Interviewer: The target is a bacterial helix-turn-helix transcriptional regulator: MFFFAITELIPSHYSLSKKEFSRKEHLCWQFWELVIKHSHQHRDVAYYANSLSITPFYLSQLTKQYFNDVPKTLINRQVILKIKALLTHTTLSVNEIAIKLHFDDPSYLCRYFKRETDCSLSGYRQQYQRQ

The starting design is a 79-residue minibinder: SSESLFQELRRKLKKLVPTGNYKGLFKLFDKVLEKILKSDDSPKIIVFKASFVISEFQLAVSDNPKEADKLVEKVEKII

Predicted structure:
Amino acid sequence: MFFFAITELIPSHYSLSKKEFSRKEHLCWQFWELVIKHSHQHRDVAYYANSLSITPFYLSQLTKQYFNDVPKTLINRQVILKIKALLTHTTLSVNEIAIKLHFDDPSYLCRYFKRETDCSLSGYRQQYQRQ
Amino acid sequence: SSESLFQELRRKLKKLVPTGNYKGLFKLFDKVLEKILKSDDSPKIIVFKASFVISEFQLAVSDNPKEADKLVEKVEKII
């Protein structure tokens, strides 16, 4: 069983009546949905801003207002969740994780994880891997 | 509003996560999620807010596999 992030278990559909979204709320909802679906492959803010037909600056204003964070931080947190899940729930090598998460090479994945967590991939796996 | 809820959540998590107080984290999770699920928001807004909160708590417990399993169990019972 593959454990990227438990947010992927949340149902995507309700059948009941809906409250009207403001335009700003709608864009924030769309941004978050895109991050959940695509952060394993797209880590740049420009991808998400372009997908929403807005500027990166306006996207930053929206996420600061609604999430109290900038878009890059929100994206990186989802990517780190996915890396941590692979390290703790699988025996995939660093190279295999880099391929699965669309990192150009294992060295970039290692630097990314170290920068974001202050921990090496191997050190994290050794300390937190499930038996 | 959702912005006020997420600002308060971030403040509380910043204080709790360094302490390793997982009981406190799960009490906060239950309280915040119940508030979202019982709100008068539309189902899409409820799912949106819930997914963000679940992601925040999954990160908060990510360094403790046993506690991460507890969070998964809680979410599965909800959905």

Where do they meet?

Designer: The binder's third helix lays F48 and F52 against target W32 and F67, while binder E56 and D63 pair with target R77 and K84. Its first and fourth helices add flanking contacts. All structures, and every verdict on whether binding rises, falls or holds, are computed rather than measured.

Interviewer: Each round alters the best binder design so far. What do S42R and F48V do?

Designer: Predicted binding is much weaker. Binder position 42 loses its hydrogen bond to the target K19 backbone, and the smaller V48 no longer reaches target C28. Either loss could be responsible.

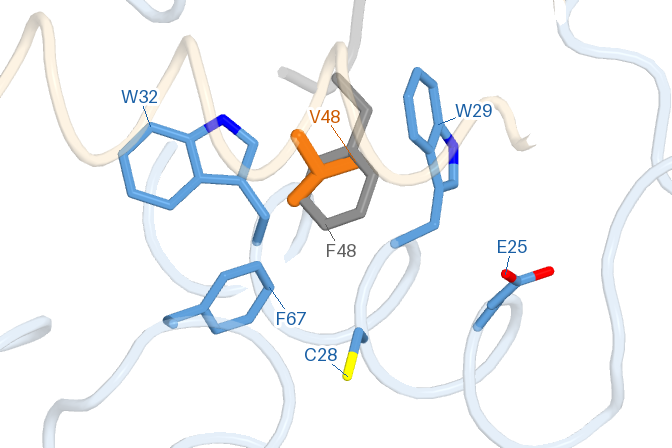
F48V near target C28, W29, W32 and F67, with the old side chain gray, the new one orange and target residues blue. Each close-up shows one of several predicted models, with close polar atoms joined by dashes; the text goes by what most predictions agree on, which may be fewer bonds.

Interviewer: What about R10W with I54L?

Designer: The modelled interaction gets weaker. Tryptophan bonds to the target F67 backbone but gives up arginine's salt bridge to target D69, possibly a poor trade. Binder L54 keeps target I6 and exchanges T7 for F2.

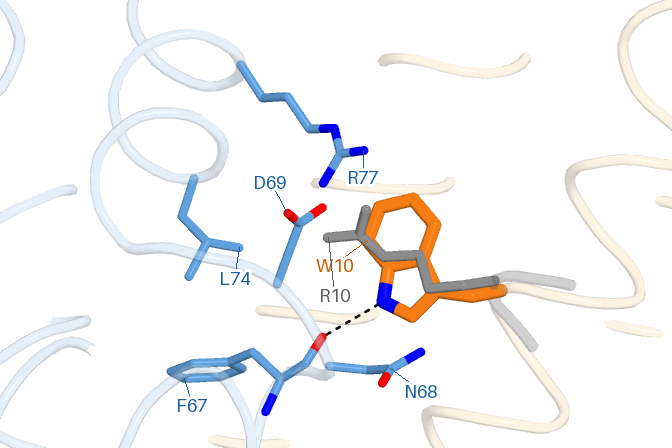
R10W beside target F67, N68, D69 and R77.

Interviewer: And K44M with F52L?

Designer: Predicted binding becomes far weaker. Methionine touches target F21 as lysine did, while leucine keeps target W32 and F67 but loses L74. That modest change hardly explains so large a drop, though the aromatic ring itself may matter.

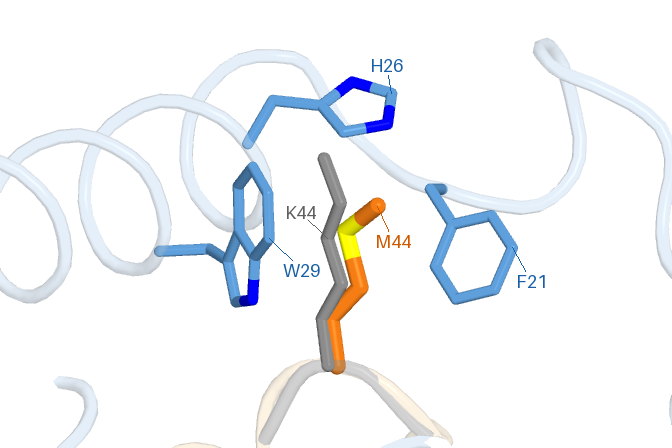
K44M near target F21, H26 and W29, with the old binder laid onto the new pose.

Interviewer: How do S42E, F52E and I79L fare?

Designer: They make the modelled interaction much weaker. Binder E42 loses the bond to target K19 and approaches the like-charged E20. Binder E52 pairs with target R77, but placing a charge against target W32, F67 and L74 is probably costly. Binder L79 keeps the same neighbours.

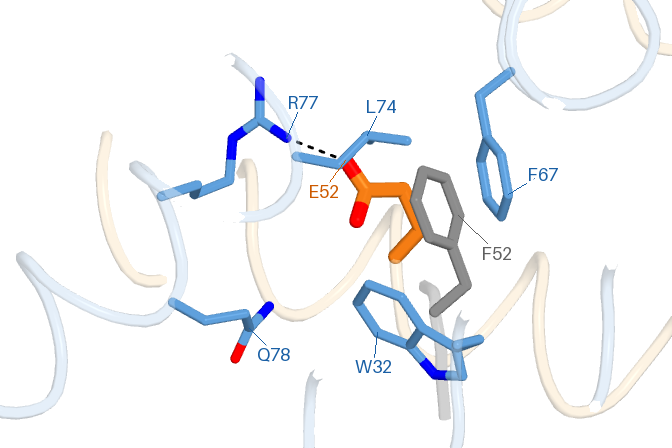
F52E among target W32, F67, L74 and R77.

Interviewer: What comes of E3V, D41G and S51V?

Designer: Weaker predicted binding. Binder V51 touches target I6 and I36 but cannot make serine's hydrogen bond to target W32, a plausible cost. Binder position 3 moves from target Q65 to Y66, and position 41 stays marginal.

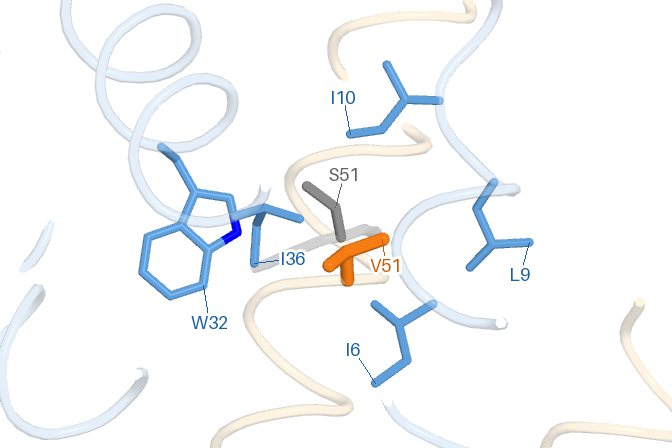
S51V near target I6, W32 and I36.

Interviewer: And D41Y, I54E and E56R?

Designer: The modelled interaction gets far weaker, and the pose shifts. Binder R56 finds target D69 but sets a positive charge beside target R77, likely a repulsion. Binder E54 leaves target I6 and T7 for F2 and F3, while binder Y41 rests against target K19.

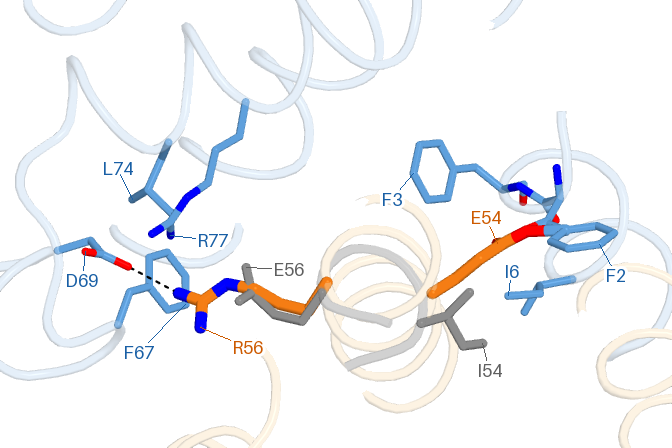
I54E and E56R with target F2, F3, D69 and R77.

Interviewer: What happens with E3D, S42A and E56K?

Designer: Predicted binding is much weaker, with a displaced binder. Its K56 faces target R77 where a salt bridge was, its D3 nears target E25, and its A42 lets go of target K18 and K19. Like charges may again contribute.

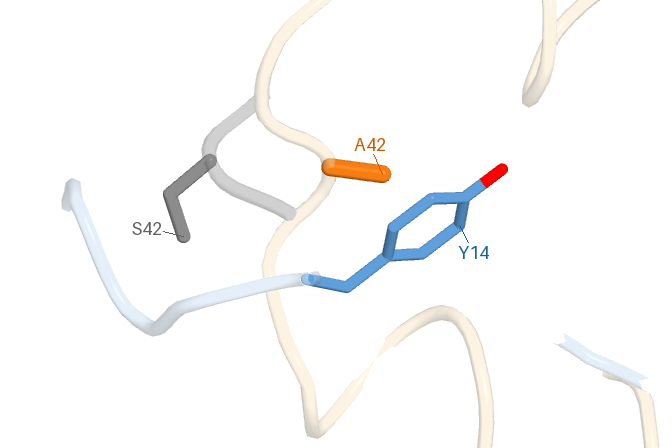
S42A with target Y14, the old binder laid onto the new pose.

Interviewer: How about E3A and A50L?

Designer: Predicted binding is stronger, and both substitutions carry forward. Binder position 3 trades target Q65 for Y66, and leucine reaches target I10 from a position without a steady contact before. Binder Q7 also bonds to the target Q65 backbone. Added nonpolar contact may help, but neither substitution can be credited alone.

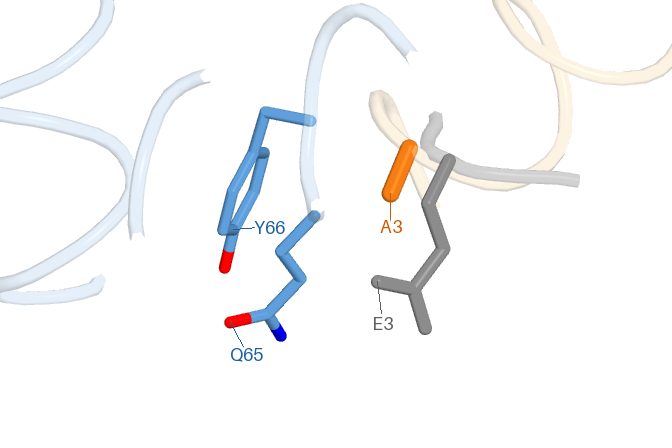
E3A beside target Q65 and Y66.

Interviewer: On that design, what do S1T, F52G and Q58N do?

Designer: They leave the modelled interaction far weaker. Glycine removes the ring that lay against target W32 and F67, probably leaving a hollow. Binder N58 keeps target L81 but swaps I6 for F3, and binder T1 makes no lasting contact.

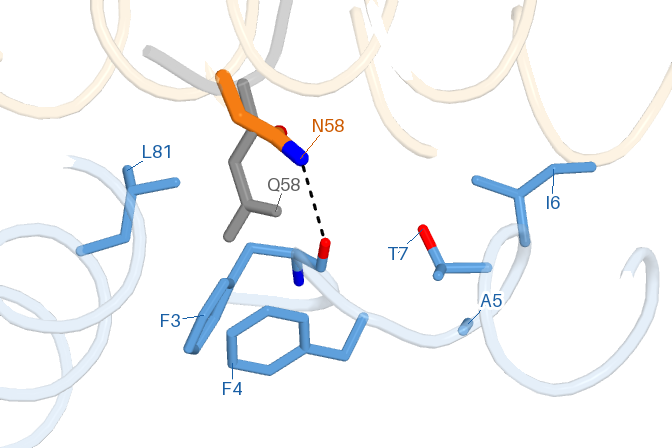
Q58N near target F3, I6 and L81.

Interviewer: And D41S, L59Y and V72K?

Designer: The modelled interaction gets stronger, making this the best design so far. Tyrosine keeps leucine's contacts with target R77 and L81 and extends to I80, so its broader surface may help. Binder K72 releases target M1 and I6, and binder S41 only grazes target K19. Their separate effects are unknown.

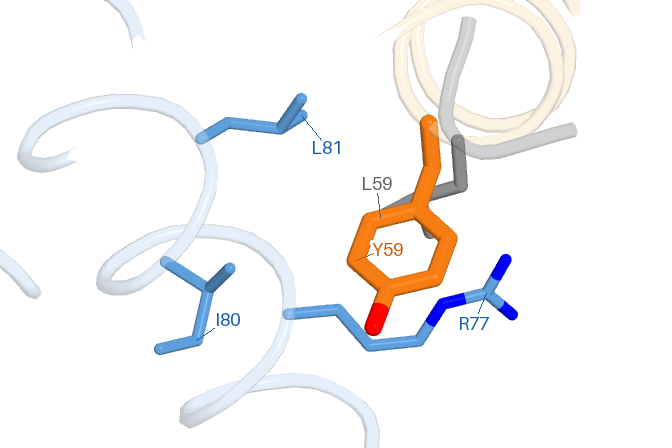
L59Y against target R77, I80 and L81.

Interviewer: What follows from S2M, V47K and S62V?

Designer: Stronger predicted binding, so all three stay. Methionine gives up a hydrogen bond to target E25 but lies against both E25 and F21. Valine replaces hydrogen bonds to target K84 and Y124 with packing against L81 and K84. Both spots may prefer nonpolar surface. Binder position 47 has no steady partner before or after.

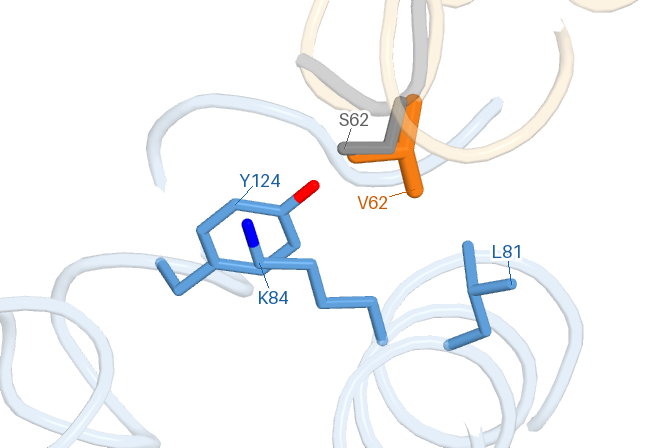
S62V beside target L81, K84 and Y124.

Interviewer: How does the round with S51F and Y59H go?

Designer: Predicted binding is weaker. Phenylalanine touches target F4 and W32 but, like valine earlier, forfeits the hydrogen bond to W32, which may be the cost. Histidine retains target R77 and L81 and adds a bond to the R77 backbone.

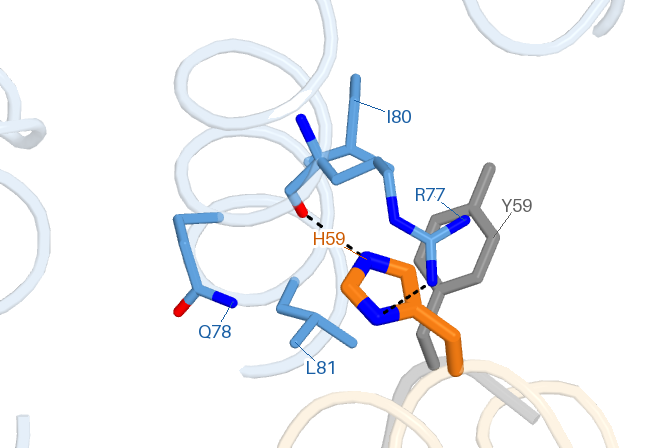
Y59H near target R77, I80 and L81.

Interviewer: What about F6R with S55K?

Designer: The modelled interaction gets much weaker, and no reliable pose emerges. Binder F6 had covered target Y66 and F67, while binder S55 sat against target W32 and bonded to Q78. Long, charged side chains presumably fit poorly there.

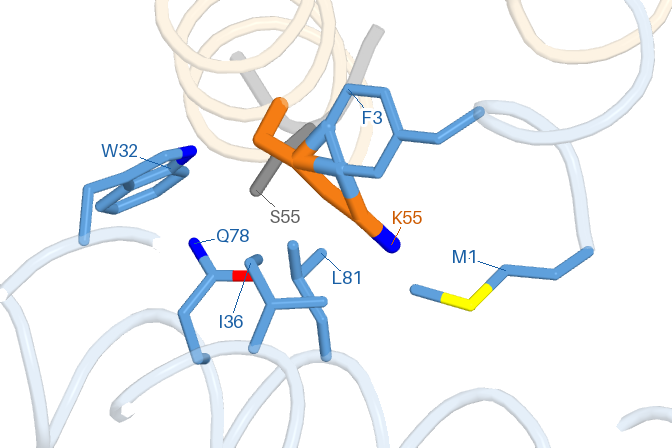
S55K with target W32, I36, Q78 and L81.

Interviewer: And K44R, F52D and D63H?

Designer: Predicted binding is far weaker, and the binder shifts. Its D52 loses target F67 and scarcely reaches W32, while its H63 loses the salt bridge to target K84 and the hydrogen bond to Y124. A new bridge from binder R44 to target E20 apparently cannot compensate.

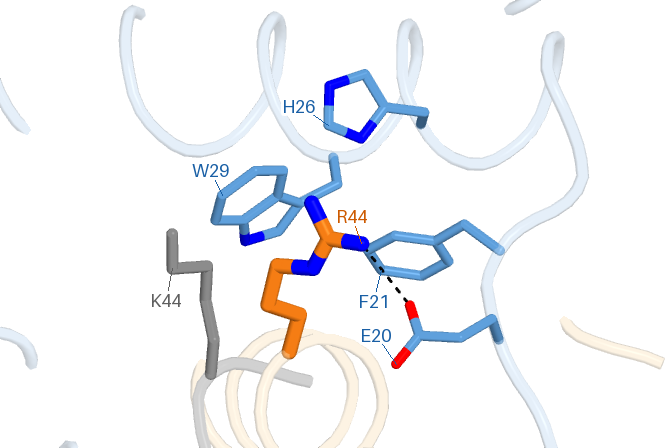
K44R near target E20, F21 and W29.

Interviewer: What do P65T and D69G change?

Designer: Predicted binding stays about the same, and neither is kept. Glycine loses the salt bridge to target R130, while threonine keeps target Y128 and gains hydrogen bonding to Q131. The effects may cancel, or this edge may matter little.

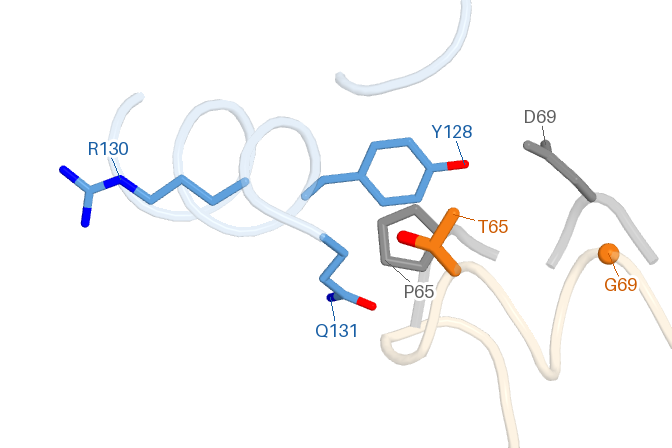
P65T and D69G beside target Y128, R130 and Q131.

Interviewer: How about M2S, F6V and E56D?

Designer: The modelled interaction gets weaker, with a shifted pose. Serine loses target F21, and valine exchanges target Y66 for W29. Aspartate still pairs with target R77, so reduced packing by the binder's first helix is a reasonable suspect.

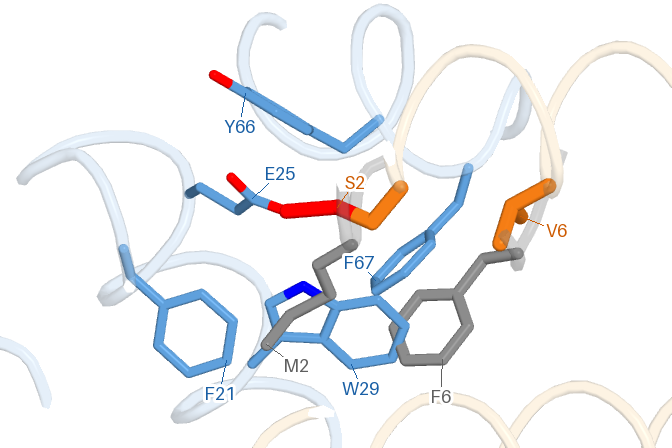
F6V and M2S near target F21, W29, Y66 and F67.

Interviewer: And R10I, F52Q and D63V?

Designer: Predicted binding is much weaker, and the binder cannot be placed with confidence. These substitutions remove the charges that paired with target D69 and K84, plus the ring against target W32 and F67. Any of them could contribute.

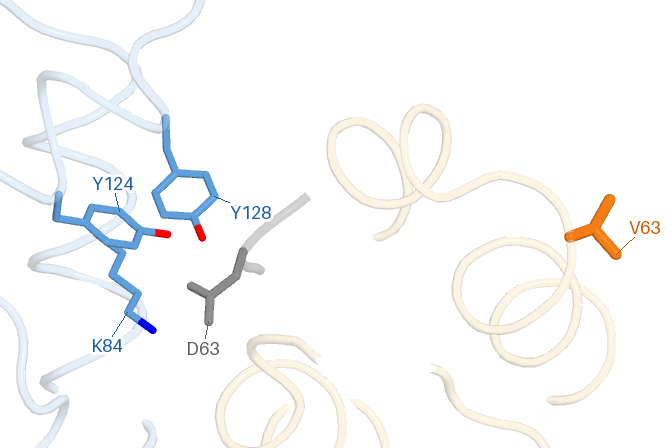
D63V near target K84, Y124 and Y128, with the variant laid onto the earlier design's pose.

Interviewer: What happens with M2K and F48Y?

Designer: The modelled interaction weakens, and the pose moves. Lysine loses target F21 and E25. Tyrosine keeps target W29 and bonds to E33 but leaves F21, C28, W32 and F67, as though its hydroxyl draws the ring out of that nonpolar pocket.

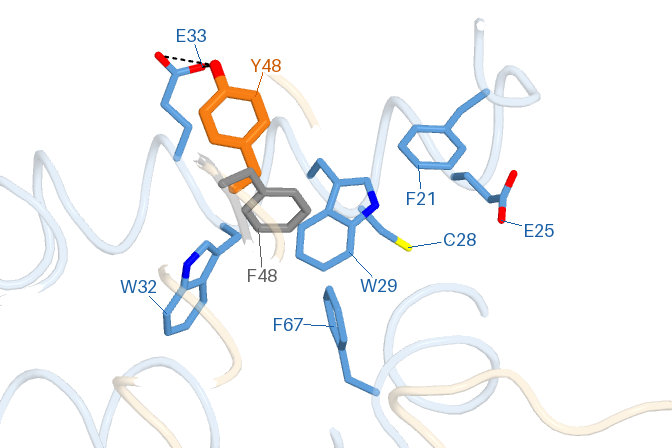
F48Y among target F21, W29, W32, E33 and F67.

Interviewer: And Q7D, R10E and Y59M?

Designer: Predicted binding is weaker. Binder D7 and E10 bond to target N68 in place of the Q65 and F67 backbones, but the salt bridge to target D69 becomes a probable repulsion. Methionine preserves the contacts with target R77 and L81.

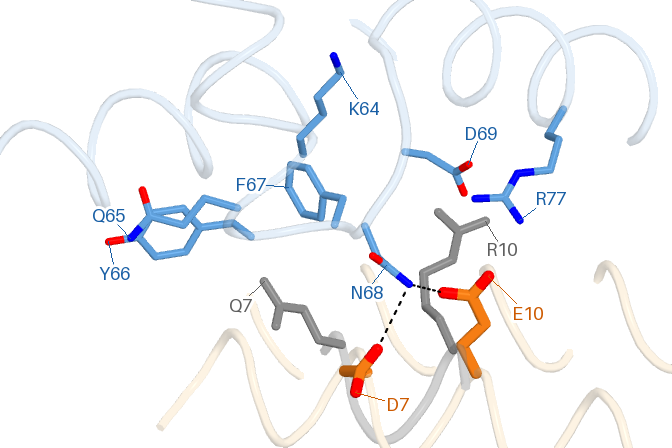
R10E and Q7D near target Q65, N68 and D69.

Interviewer: Which design is best overall?

Designer: The one carrying S2M, E3A, D41S, V47K, A50L, L59Y, S62V and V72K. Its predicted binding is far stronger than the starting design's, with a confidently modelled interface: SMASLFQELRRKLKKLVPTGNYKGLFKLFDKVLEKILKSDSSPKIIKFKLSFVISEFQYAVVDNPKEADKLKEKVEKII

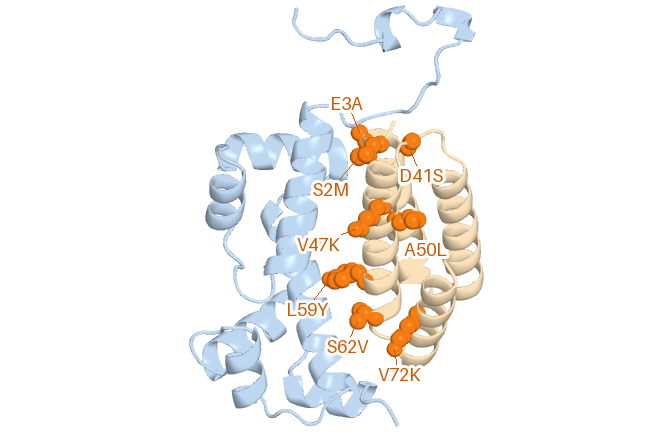
The final complex, with the target pale blue, the binder pale orange and side chains that differ from the start as orange spheres.

Interviewer: So what does this target want from a binder?

Designer: The predictions favor phenylalanines at binder positions 48 and 52 against target W32 and F67, with binder F6 covering target Y66 and F67. Small hydrogen-bonding serines suit binder positions 51 and 55. Around that core, binder R10, E56 and D63 complement target D69, R77 and K84. At the rim, the favored design has nonpolar or aromatic side chains in M2, A3, Y59 and V62.

Since the substitutions came in groups, each preference is an inference. The predictions argue against shrinking the core rings or making them polar, enlarging those serines, and setting like charges beside target D69 or R77.